The binder, an antibody Fv, covers a patch of strands and loops on serine acetyltransferase from Eubacteriales, an enzyme of cysteine biosynthesis. The patch mixes greasy side chains, exposed backbone and positive charge.

Target sequence: MQSSKTWKYTDKSGGGLTIYHGHGTVVNLYKAGKNLSVYQGVTIGNKGNGSRSEITPTIGDNVSICANATVIGGIKIGNNVVIGAGSVVTKDVPDNCVAYGNPAVLKKR

Starting binder, heavy chain then light chain: VH: EVQLVESGGGLVQPKGSLKLSCATSGFTFSDYYMHWVRQAPGKDLEWVARINSKASGSATYYAASVKDRITISRDDSQSMLYLEMNSLRSEDTAMYYCVRDGGKSPSGFFEFWGQGTTLTVSS VL: EIQMTQTTSSLSASLGDRVTISCRASQDIFEFLNWYQQQPDGAVKLLIYYADDLASGVPSRFSGSGSGTDYSLTITNLEQEDIATYFCQQGGVTGYTFGGGTKLEIK

Predicted starting complex, target first:
């Protein structure tokens, strides 16, 4: 089911981006690796003032950002990371972690 | 002790309306996301609706099967959750559970369940 | 939507046994898999959340495991009060969906 979308990209995606039911999803990131999956209602965006690399998320390979999650700021999301539905992530997430909740807590995969 | 007590079930005619209530105690109700989950006789559990915490603007979400016929609401001053159902159909016959989300944000799991109240829609 | 499948609808076992109940998701659910116990009277209790985390007050003879699409609930030293129906559920990716349940009976 596809409906009207708000969609804003950077051109630094590494390929394989998949949008699941992208209604209400906003993607404003500095850089992404391969195989980024993003669900509906997701906000990926900048926070504060500064250069794009300082205020906008950088995301690694094989990351899934589940429905209605929020990823904000000049943070680094590592490889093989899952952001659980409805989570609010405002701090770095290391490789091979699941982040969930608000504020987000981390669980190693 | 967390308690969730549903009431307001009963026998209703097709196309009728009913409002279910859930009285809560033992936690700060306004801090939690709340749900309704139902189970028709001999069938699977089915999520019906969610209402977010007061801090998250009490936003509401509905299963596609019930959209436009059902309204979830909360009264934070009285620690009450409600489900108003209109245009009732035979497939709405079920046990209805009041459910507290596992966290003060959506956790993806249902931590506390009421005992349930039964709605029967006659044919 | 994400479909949750419990292919075994009922299971009989003896007191003291170890039993395993399986659940499969139609796609990767990233260990956001929960287990519930429903008593014959309809009362429902959370047992396991996030695949392997034990809910408060649940005996340690219950455990969960799995990843990707395949998950299991294990009960050891089966007791009389374990007569119930067990449901898996996901809610960590998109939507909220339950498996069809596995009814456990004691011989």
């Amino acid at each position: 089911m596809q409906s009207s979308k708000t969609w804003k990209y950077t051109d630094k995606s590494g390929g394989g981006l998949t949008i699941y039911h992208g209604h209400g999803t906003v993607v404003n990131l500095y850089k992404a690796g391969k195989n980024l999956s993003v669900y509906q209602g997701v906000t990926i965006g900048n926070k504060g003032n500064g250069s794009r690399s300082e205020i906008t998320p950088t995301i690694g390979d094989n990351v899934s950002i589940c429905a209605n999650a929020t990823v904000i700021g000049g943070i680094k999301i590592g490889n093989n990371v899952v952001i659980g539905a409805g989570s609010v992530v405002t701090k770095d997430v290391p490789d091979n972690c699941v982040a969930y909740g608000n504020p987000a807590v981390l669980k190693k995969r | 002790e967390v308690q969730l007590v549903e009431s307001g079930g009963g026998l209703v005619q097709p196309k009728g309306s009913l409002k279910l209530s859930c009285a809560t105690s033992g936690f700060t109700f306004s801090d939690y996301y709340m749900h309704w989950v139902r189970q028709a006789p001999g069938k699977d559990l089915e999520w019906v609706a969610r209402i977010n915490s007061k801090a998250s603007g009490s936003a509401t979400y509905y299963a596609a099967s019930v959209k436009d016929r059902i309204t979830i609401s909360r009264d934070d001053s009285q620690s009450m959750l409600y489900l108003e159902m209109n245009s009732l159909r035979s497939e709405d016959t079920a046990m209805y559970y009041c459910v507290r989300d596992g966290g003060k944000s959506p956790s993806g799991f249902f931590e506390f369940w009421g005992q349930g109240t039964t709605l029967t829609v006659s044919s | 939507e994400i479909q949750m499948t419990q292919t075994t609808s009922s299971l009989s076992a003896s007191l003291g046994d170890r039993v395993t109940i399986s659940c499969r998701a139609s796609q990767d659910i990233f260990e956001f898999l929960n287990w519930y116990q429903q008593q014959p009277d309809g009362a429902v209790k959370l047992l396991i959340y996030y695949a392997d985390d034990l809910a408060s007050g649940v005996p340690s003879r219950f455990s969960g495991s799995g990843s990707g699409t395949d998950y299991s609930l294990t009960i050891t030293n089966l007791e009389q009060e374990d007569i119930a129906t067990y449901f898996c559920q996901q809610g960590g990716v998109t939507g909220y969906t339950f498996g069809g349940g596995t009814k456990l009976e004691i011989k």

Both the structures and the binding outcomes described here are computed, not measured; they are plausible, but remain predictions. Residues marked H: or L: belong to the binder's heavy or light chain, and unmarked residues belong to the target. Numbers simply run along each chain, so they are not a standard antibody scheme.

In the starting model, the light chain does most of the work. In its first loop, L:Phe30 sits against Ser64, Cys66 and Val82, L:Phe32 sits against Gly84 and Val98, L:Gln27 hydrogen-bonds to Tyr39, and L:Glu31 pairs with the charge of Arg109. In the second loop, L:Tyr50 stacks against Tyr100 while its backbone hydrogen-bonds to Lys107, and L:Asp52 and L:Asp53 form salt bridges with Lys107. In the third loop, L:Gly92 and L:Val93 hydrogen-bond, backbone to backbone, with Ala85 and Ala67. L:Val93 also packs on Tyr39 and Cys66, and L:Thr94 contacts Tyr39 and Gln40. The heavy chain adds only its third loop, where H:Ser105 meets Asn102 and H:Pro106 meets Gly86.

Each round makes one replacement in the best design so far, called the parent.

**Round 1: L:V93Y**

What happens when L:Val93, in the third light-chain loop, becomes a large aromatic residue through V93Y?

Result: V93Y is predicted to be strongly damaging, and the parent stays. Valine packs on Tyr39 and Cys66 while its backbone pairs with Ala67. With tyrosine, the model finds no placement it can trust. A likely reason is size: tyrosine is much bulkier than the valine that fits there.

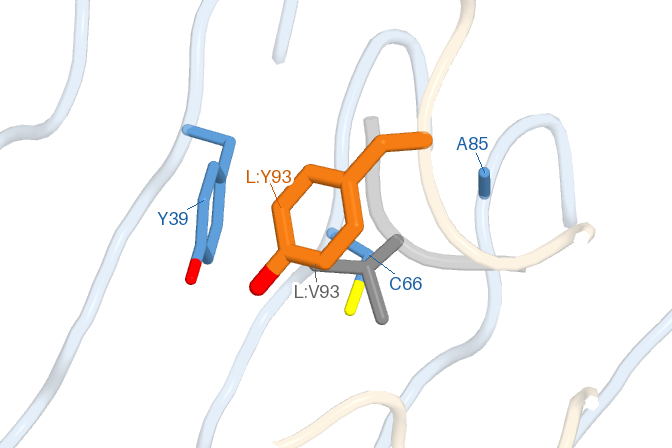
Close-up of L:V93Y laid onto the earlier design's pose, with the old side chain gray, the new one orange, and the target's Tyr39, Cys66 and Ala85 blue. Throughout, dashed lines are the polar contacts of just the one model drawn; a bond that most other predictions lack is treated as absent in the text.

**Round 2: L:F32K**

Can L:Phe32, in the first light-chain loop, give way to a long, charged lysine through F32K?

Result: No; F32K is predicted to be highly deleterious, so the parent is unchanged. Phenylalanine rests on Gly84 and Val98, and the lysine version yields no reliable interface. Lysine's positive charge probably sits poorly where a nonpolar ring had been.

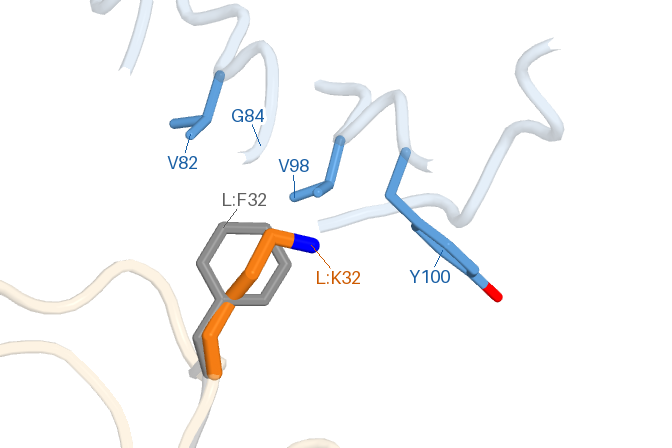
Close-up of L:F32K laid onto the earlier design's pose, with the target's Val82, Gly84, Val98 and Tyr100.

**Round 3: L:G91A**

Does adding a single methyl group at L:Gly91, in the third light-chain loop, matter when the replacement is G91A?

Result: It does: G91A is predicted to be damaging, and the parent is kept. The glycine has only a marginal contact with Ala85, yet the alanine variant loses a dependable pose. So little contact cannot explain the drop directly; the loop may simply have little room for a side chain here.

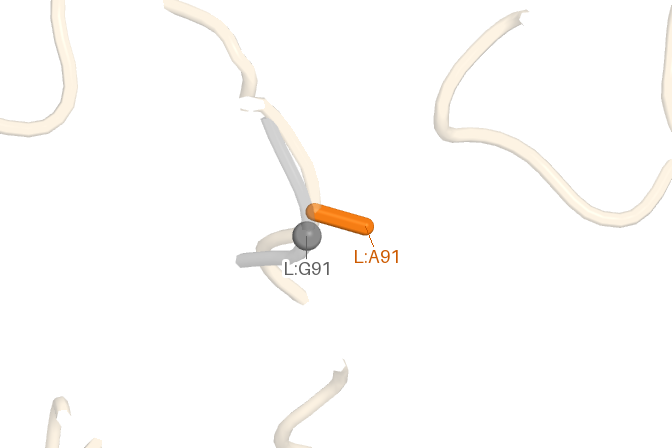
Close-up of L:G91A, with no target residue close enough to be drawn.

**Round 4: L:V93A**

If tyrosine is one extreme at L:Val93, how does the small side chain of V93A fare?

Result: Trimming the residue is also predicted to be severely deleterious, and the parent carries on. The valine's packing on Tyr39 and Cys66 and its backbone bond to Ala67 are not recovered in any confident model. Alanine offers less nonpolar surface, so this site seems to want something between alanine and tyrosine in size.

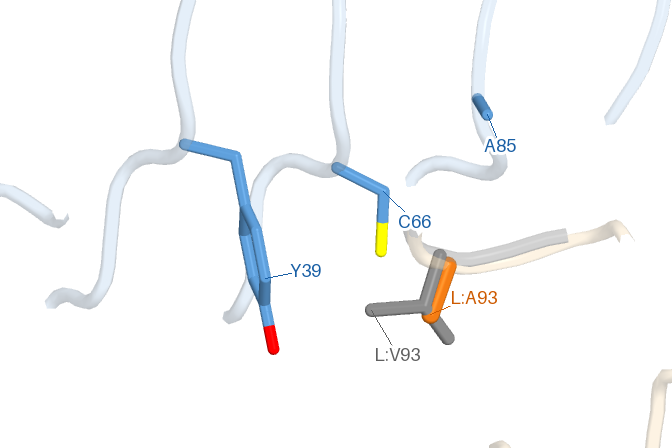
Close-up of L:V93A, with the target's Tyr39, Cys66 and Ala85.

**Round 5: L:F32H**

Would histidine, which is aromatic but more polar, serve at L:Phe32 through F32H?

Result: F32H is predicted to be very damaging, and the parent remains. The contacts of phenylalanine with Gly84 and Val98 give way to an arrangement the model cannot settle. Aromaticity alone is evidently not enough in the model; histidine's greater polarity and smaller size are the probable handicap.

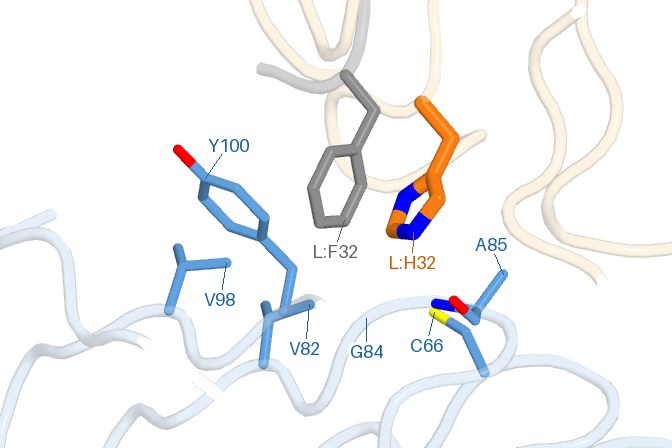
Close-up of L:F32H, with the target's Cys66, Val82, Gly84, Ala85, Val98 and Tyr100.

**Round 6: L:E31Y**

What if L:Glu31, in the first light-chain loop, trades its negative charge for an aromatic ring through E31Y?

Result: E31Y is predicted to be neutral, so the parent is not replaced. The salt bridge between glutamate and Arg109 disappears, and tyrosine packs against the same arginine instead. Contact with a ring may roughly make up for the lost charge pairing.

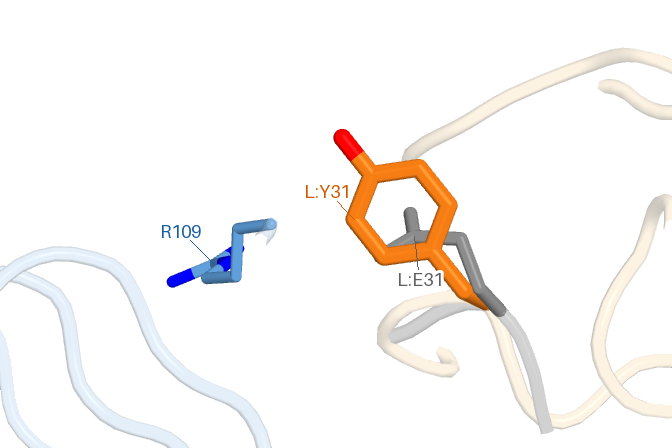
Close-up of L:E31Y, with the target's Arg109.

**Round 7: L:E31F**

And if the ring at L:Glu31 comes without a hydroxyl group, as in E31F?

Result: This replacement is predicted to be advantageous, and the design carrying it becomes the new parent. Phenylalanine also swaps the salt bridge for packing on Arg109. The listed contact is the same as tyrosine's, so contacts do not separate the two; the less polar ring may simply suit the spot better.

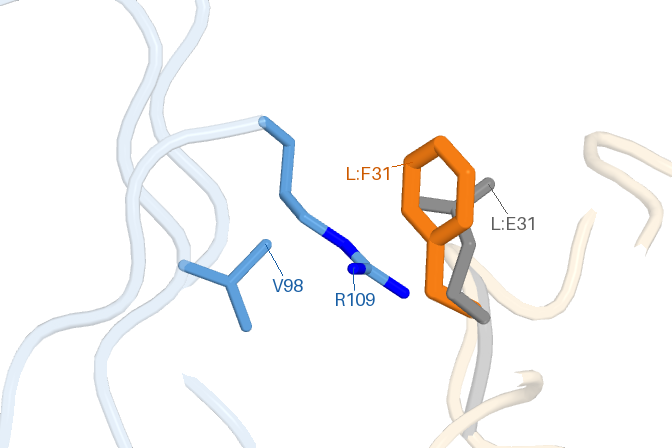
Close-up of L:E31F, with the target's Val98 and Arg109.

**Round 8: L:G92V**

Can L:Gly92, in the third light-chain loop, carry a branched side chain through G92V?

Result: G92V is predicted to be strongly deleterious, and the parent holds its place. Glycine joins Ala85 by a backbone-to-backbone hydrogen bond, and no trustworthy pose survives with valine. The added bulk probably interferes with that close backbone pairing.

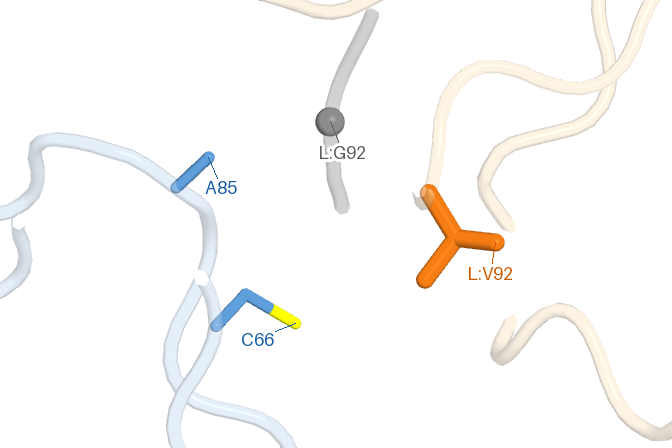
Close-up of L:G92V, with the target's Cys66 and Ala85.

**Round 9: H:K104S**

On the heavy chain's third loop, what does exchanging H:Lys104 for a small, neutral serine do in K104S?

Result: K104S is predicted to be beneficial and is carried forward into a new parent. Lysine has no lasting contact with the target, while serine makes only a slight one with Asn102. That hardly accounts for the gain. Losing an unpaired positive charge could help, but the contacts do not show it.

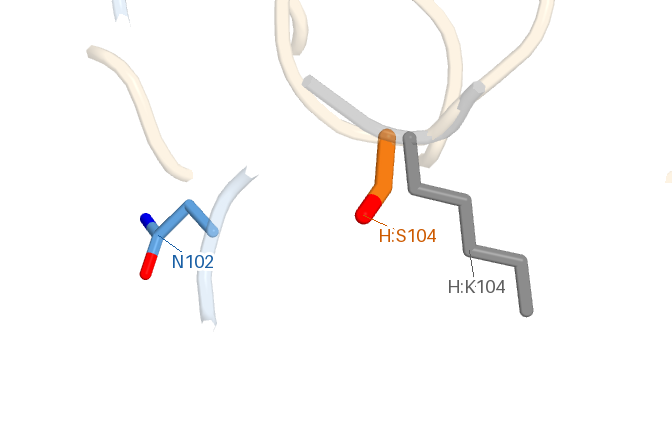
Close-up of H:K104S, with the target's Asn102.

**Round 10: L:F32W**

Does a larger nonpolar aromatic residue work at L:Phe32, as F32W proposes?

Result: Even this replacement is predicted to be severely damaging, leaving the parent in place. In the current parent, phenylalanine touches Gly84, Val98 and Tyr100; tryptophan keeps all three and adds Val82. Meanwhile, the neighboring L:Phe30 loses its packing on Cys66. Tryptophan's extra size may disturb its surroundings, though the modest loss does not fully explain so large a fall.

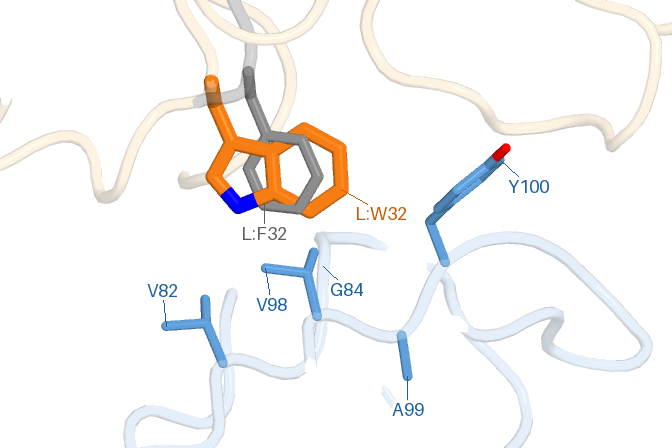
Close-up of L:F32W, with the target's Val82, Gly84, Val98, Ala99 and Tyr100.

**Round 11: L:F30M**

Can flexible, nonpolar methionine stand in for L:Phe30, in the first light-chain loop, through F30M?

Result: F30M is predicted to be deleterious, and the parent stays. Methionine keeps the contacts with Ser64, Cys66 and Val82 and even adds Tyr39. Elsewhere, H:Ser104 and H:Ser105 gain contacts with Tyr100 and Asn102, while L:Phe32 loses Tyr100 and the backbone of L:Tyr50 loses its hydrogen bond to Arg109. The tally is mixed and does not settle the matter; losing the aromatic ring is one possible cause.

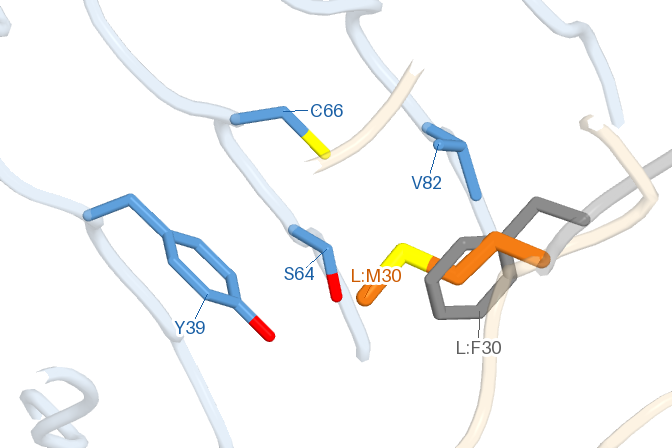
Close-up of L:F30M, with the target's Tyr39, Ser64, Cys66 and Val82.

**Round 12: L:D52V**

What follows if L:Asp52, in the second light-chain loop, becomes uncharged through D52V?

Result: D52V is predicted to be damaging, so the parent is retained. In this parent, the aspartate forms salt bridges with both Lys107 and Arg109; valine makes no lasting contact with the target. The backbone bond from L:Tyr50 to Arg109 is lost as well. Valine cannot pair with positive charges, which fits the decline.

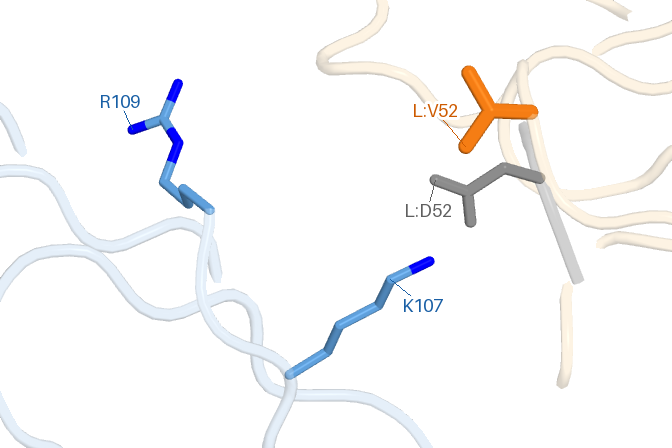
Close-up of L:D52V, with the target's Lys107 and Arg109.

**Round 13: L:G91F**

How does L:Gly91 respond to a far larger side chain, in G91F?

Result: Poorly: G91F is predicted to be highly deleterious, and the parent does not change. The glycine's backbone hydrogen bond to Tyr100 goes, and phenylalanine finds no steady partner on the target. L:Phe30 also loses Cys66, while L:Tyr50 and L:Asp52 lose their links to Arg109. The bulky ring probably upsets the loop around it.

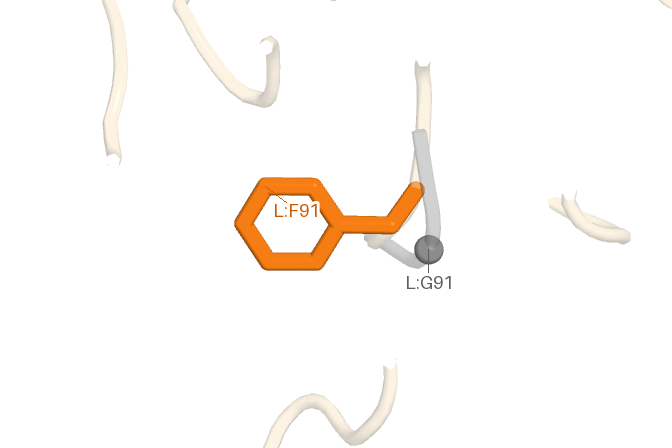
Close-up of L:G91F, with no target residue close enough to be drawn.

**Round 14: L:G92L**

Is a different nonpolar side chain any easier to place at L:Gly92, using G92L?

Result: G92L is predicted to be very damaging, and the parent persists. Glycine's backbone pairing with Ala85 is again replaced by a model without a credible pose. Like valine, leucine brings bulk to a position that appears to have no space for it.

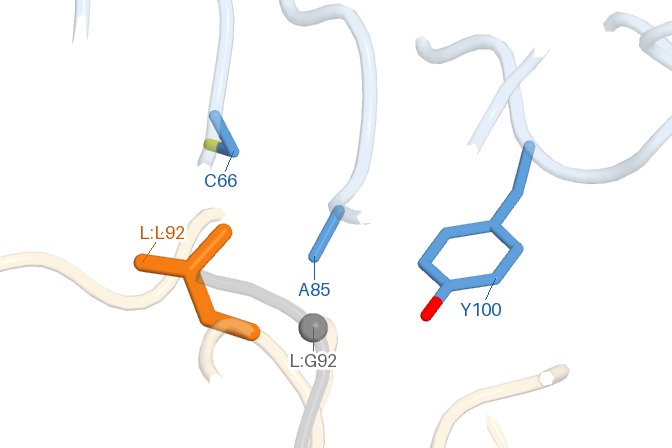
Close-up of L:G92L laid onto the earlier design's pose, with the target's Cys66, Ala85 and Tyr100.

**Round 15: L:Y50H**

What does a smaller, more polar ring do at L:Tyr50, in the second light-chain loop, through Y50H?

Result: Y50H is predicted to be advantageous, and its design becomes the parent. Histidine still packs on Tyr100, although the backbone bond to Arg109 and the contact between L:Phe32 and Tyr100 are lost. On the heavy chain, H:Ser105 and H:Pro106 gain backbone pairings with Asn102 and Gly101, and H:Ser107 now packs on Tyr100. The smaller ring may let the heavy-chain loop engage more fully.

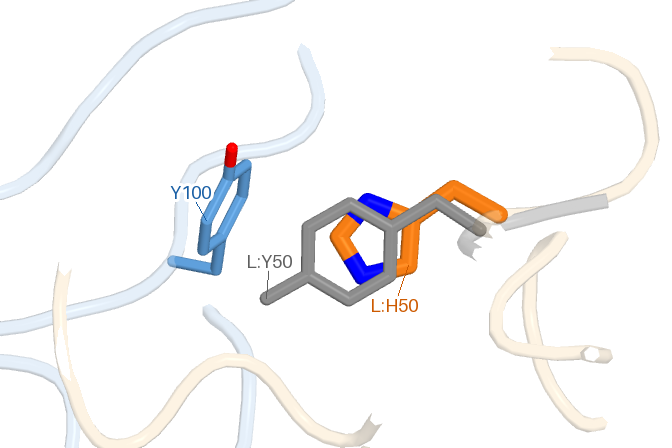
Close-up of L:Y50H, with the target's Tyr100.

**Round 16: H:S107L**

With H:Ser107 now against Tyr100, does a larger nonpolar side chain improve matters in S107L?

Result: S107L is predicted to be deleterious, and the parent stands. Serine's packing on Tyr100 shrinks to a glancing contact with Tyr100 and Gly101. H:Ser104 loses its hydrogen bond to the backbone of Pro103, and the backbone pairings of H:Ser105 and H:Pro106 vanish too, although L:Phe32 regains Tyr100. Leucine's bulk probably displaces the loop.

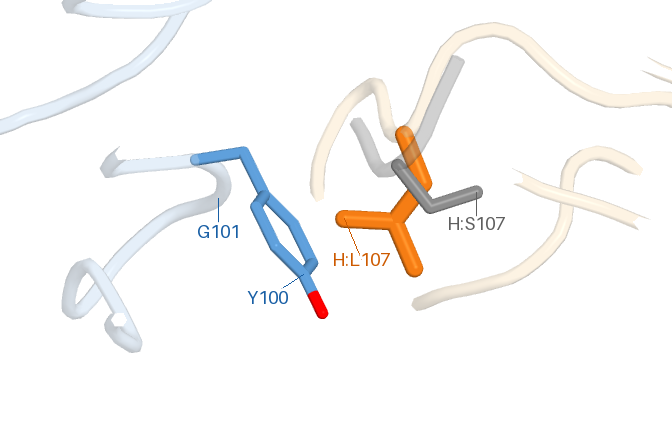
Close-up of H:S107L, with the target's Tyr100 and Gly101.

**Round 17: L:F30S**

Finally, can a small polar residue replace L:Phe30, as in F30S?

Result: F30S is predicted to be strongly damaging, so the parent is kept. Phenylalanine touches Ser64, Cys66 and Val82; serine retains only Val82. A new contact between L:Phe32 and Val82 does not make up for this. Serine has too little nonpolar surface to fill the same role.

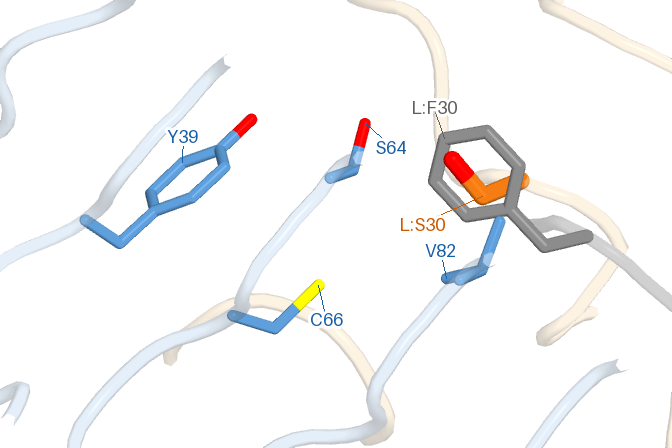
Close-up of L:F30S, with the target's Tyr39, Ser64, Cys66 and Val82.

**The design that emerges**

Which design leads after all these rounds? It is the parent from round 15, which combines L:E31F, H:K104S and L:Y50H and is predicted to be far better than the start.

Final binder, heavy chain then light chain: VH: EVQLVESGGGLVQPKGSLKLSCATSGFTFSDYYMHWVRQAPGKDLEWVARINSKASGSATYYAASVKDRITISRDDSQSMLYLEMNSLRSEDTAMYYCVRDGGSSPSGFFEFWGQGTTLTVSS VL: EIQMTQTTSSLSASLGDRVTISCRASQDIFFFLNWYQQQPDGAVKLLIYHADDLASGVPSRFSGSGSGTDYSLTITNLEQEDIATYFCQQGGVTGYTFGGGTKLEIK

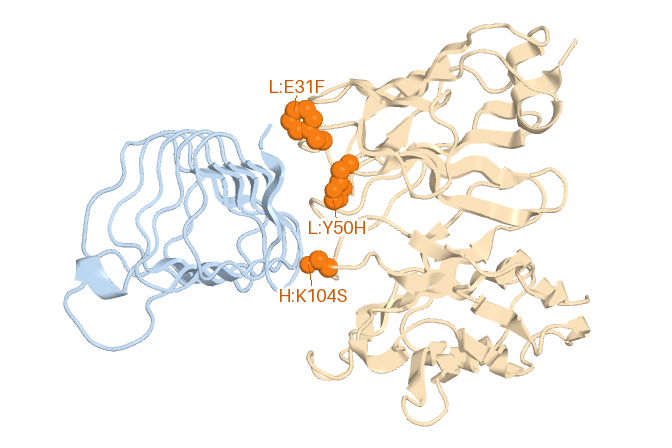
The whole final complex, with the target pale blue, the binder pale orange, and the side chains that differ from the start shown as orange spheres.

**What does this target want from a binder?**

The predictions favor a nonpolar light-chain core. L:Phe32 is the strictest position: lysine, histidine and tryptophan all fail badly there. L:Phe30 also seems best left aromatic, since methionine is worse and serine far worse. L:Val93 calls for a mid-sized nonpolar side chain, as both alanine and tyrosine fail.

Glycine is favored at L:91 and L:92, where every side chain tried is harmful; at L:92 it preserves the backbone pairing with Ala85. Near Lys107 and Arg109, a negative charge at L:Asp52 appears worth keeping. L:Asp53 pairs with Lys107 too, but is untested. Charge is not essential everywhere: against Arg109, phenylalanine at L:31 is predicted to beat glutamate, while tyrosine merely matches it.

Against Tyr100, histidine is favored over tyrosine at L:50. In the heavy chain's third loop, small serines look suitable at H:104 and H:107, near the Gly101 to Pro103 stretch, with lysine less favorable at the first and leucine at the second. The main things to avoid are bulk beside the backbone pairings, polar or charged substitutes in the nonpolar core, and the assumption that more contacts always mean a better predicted binder.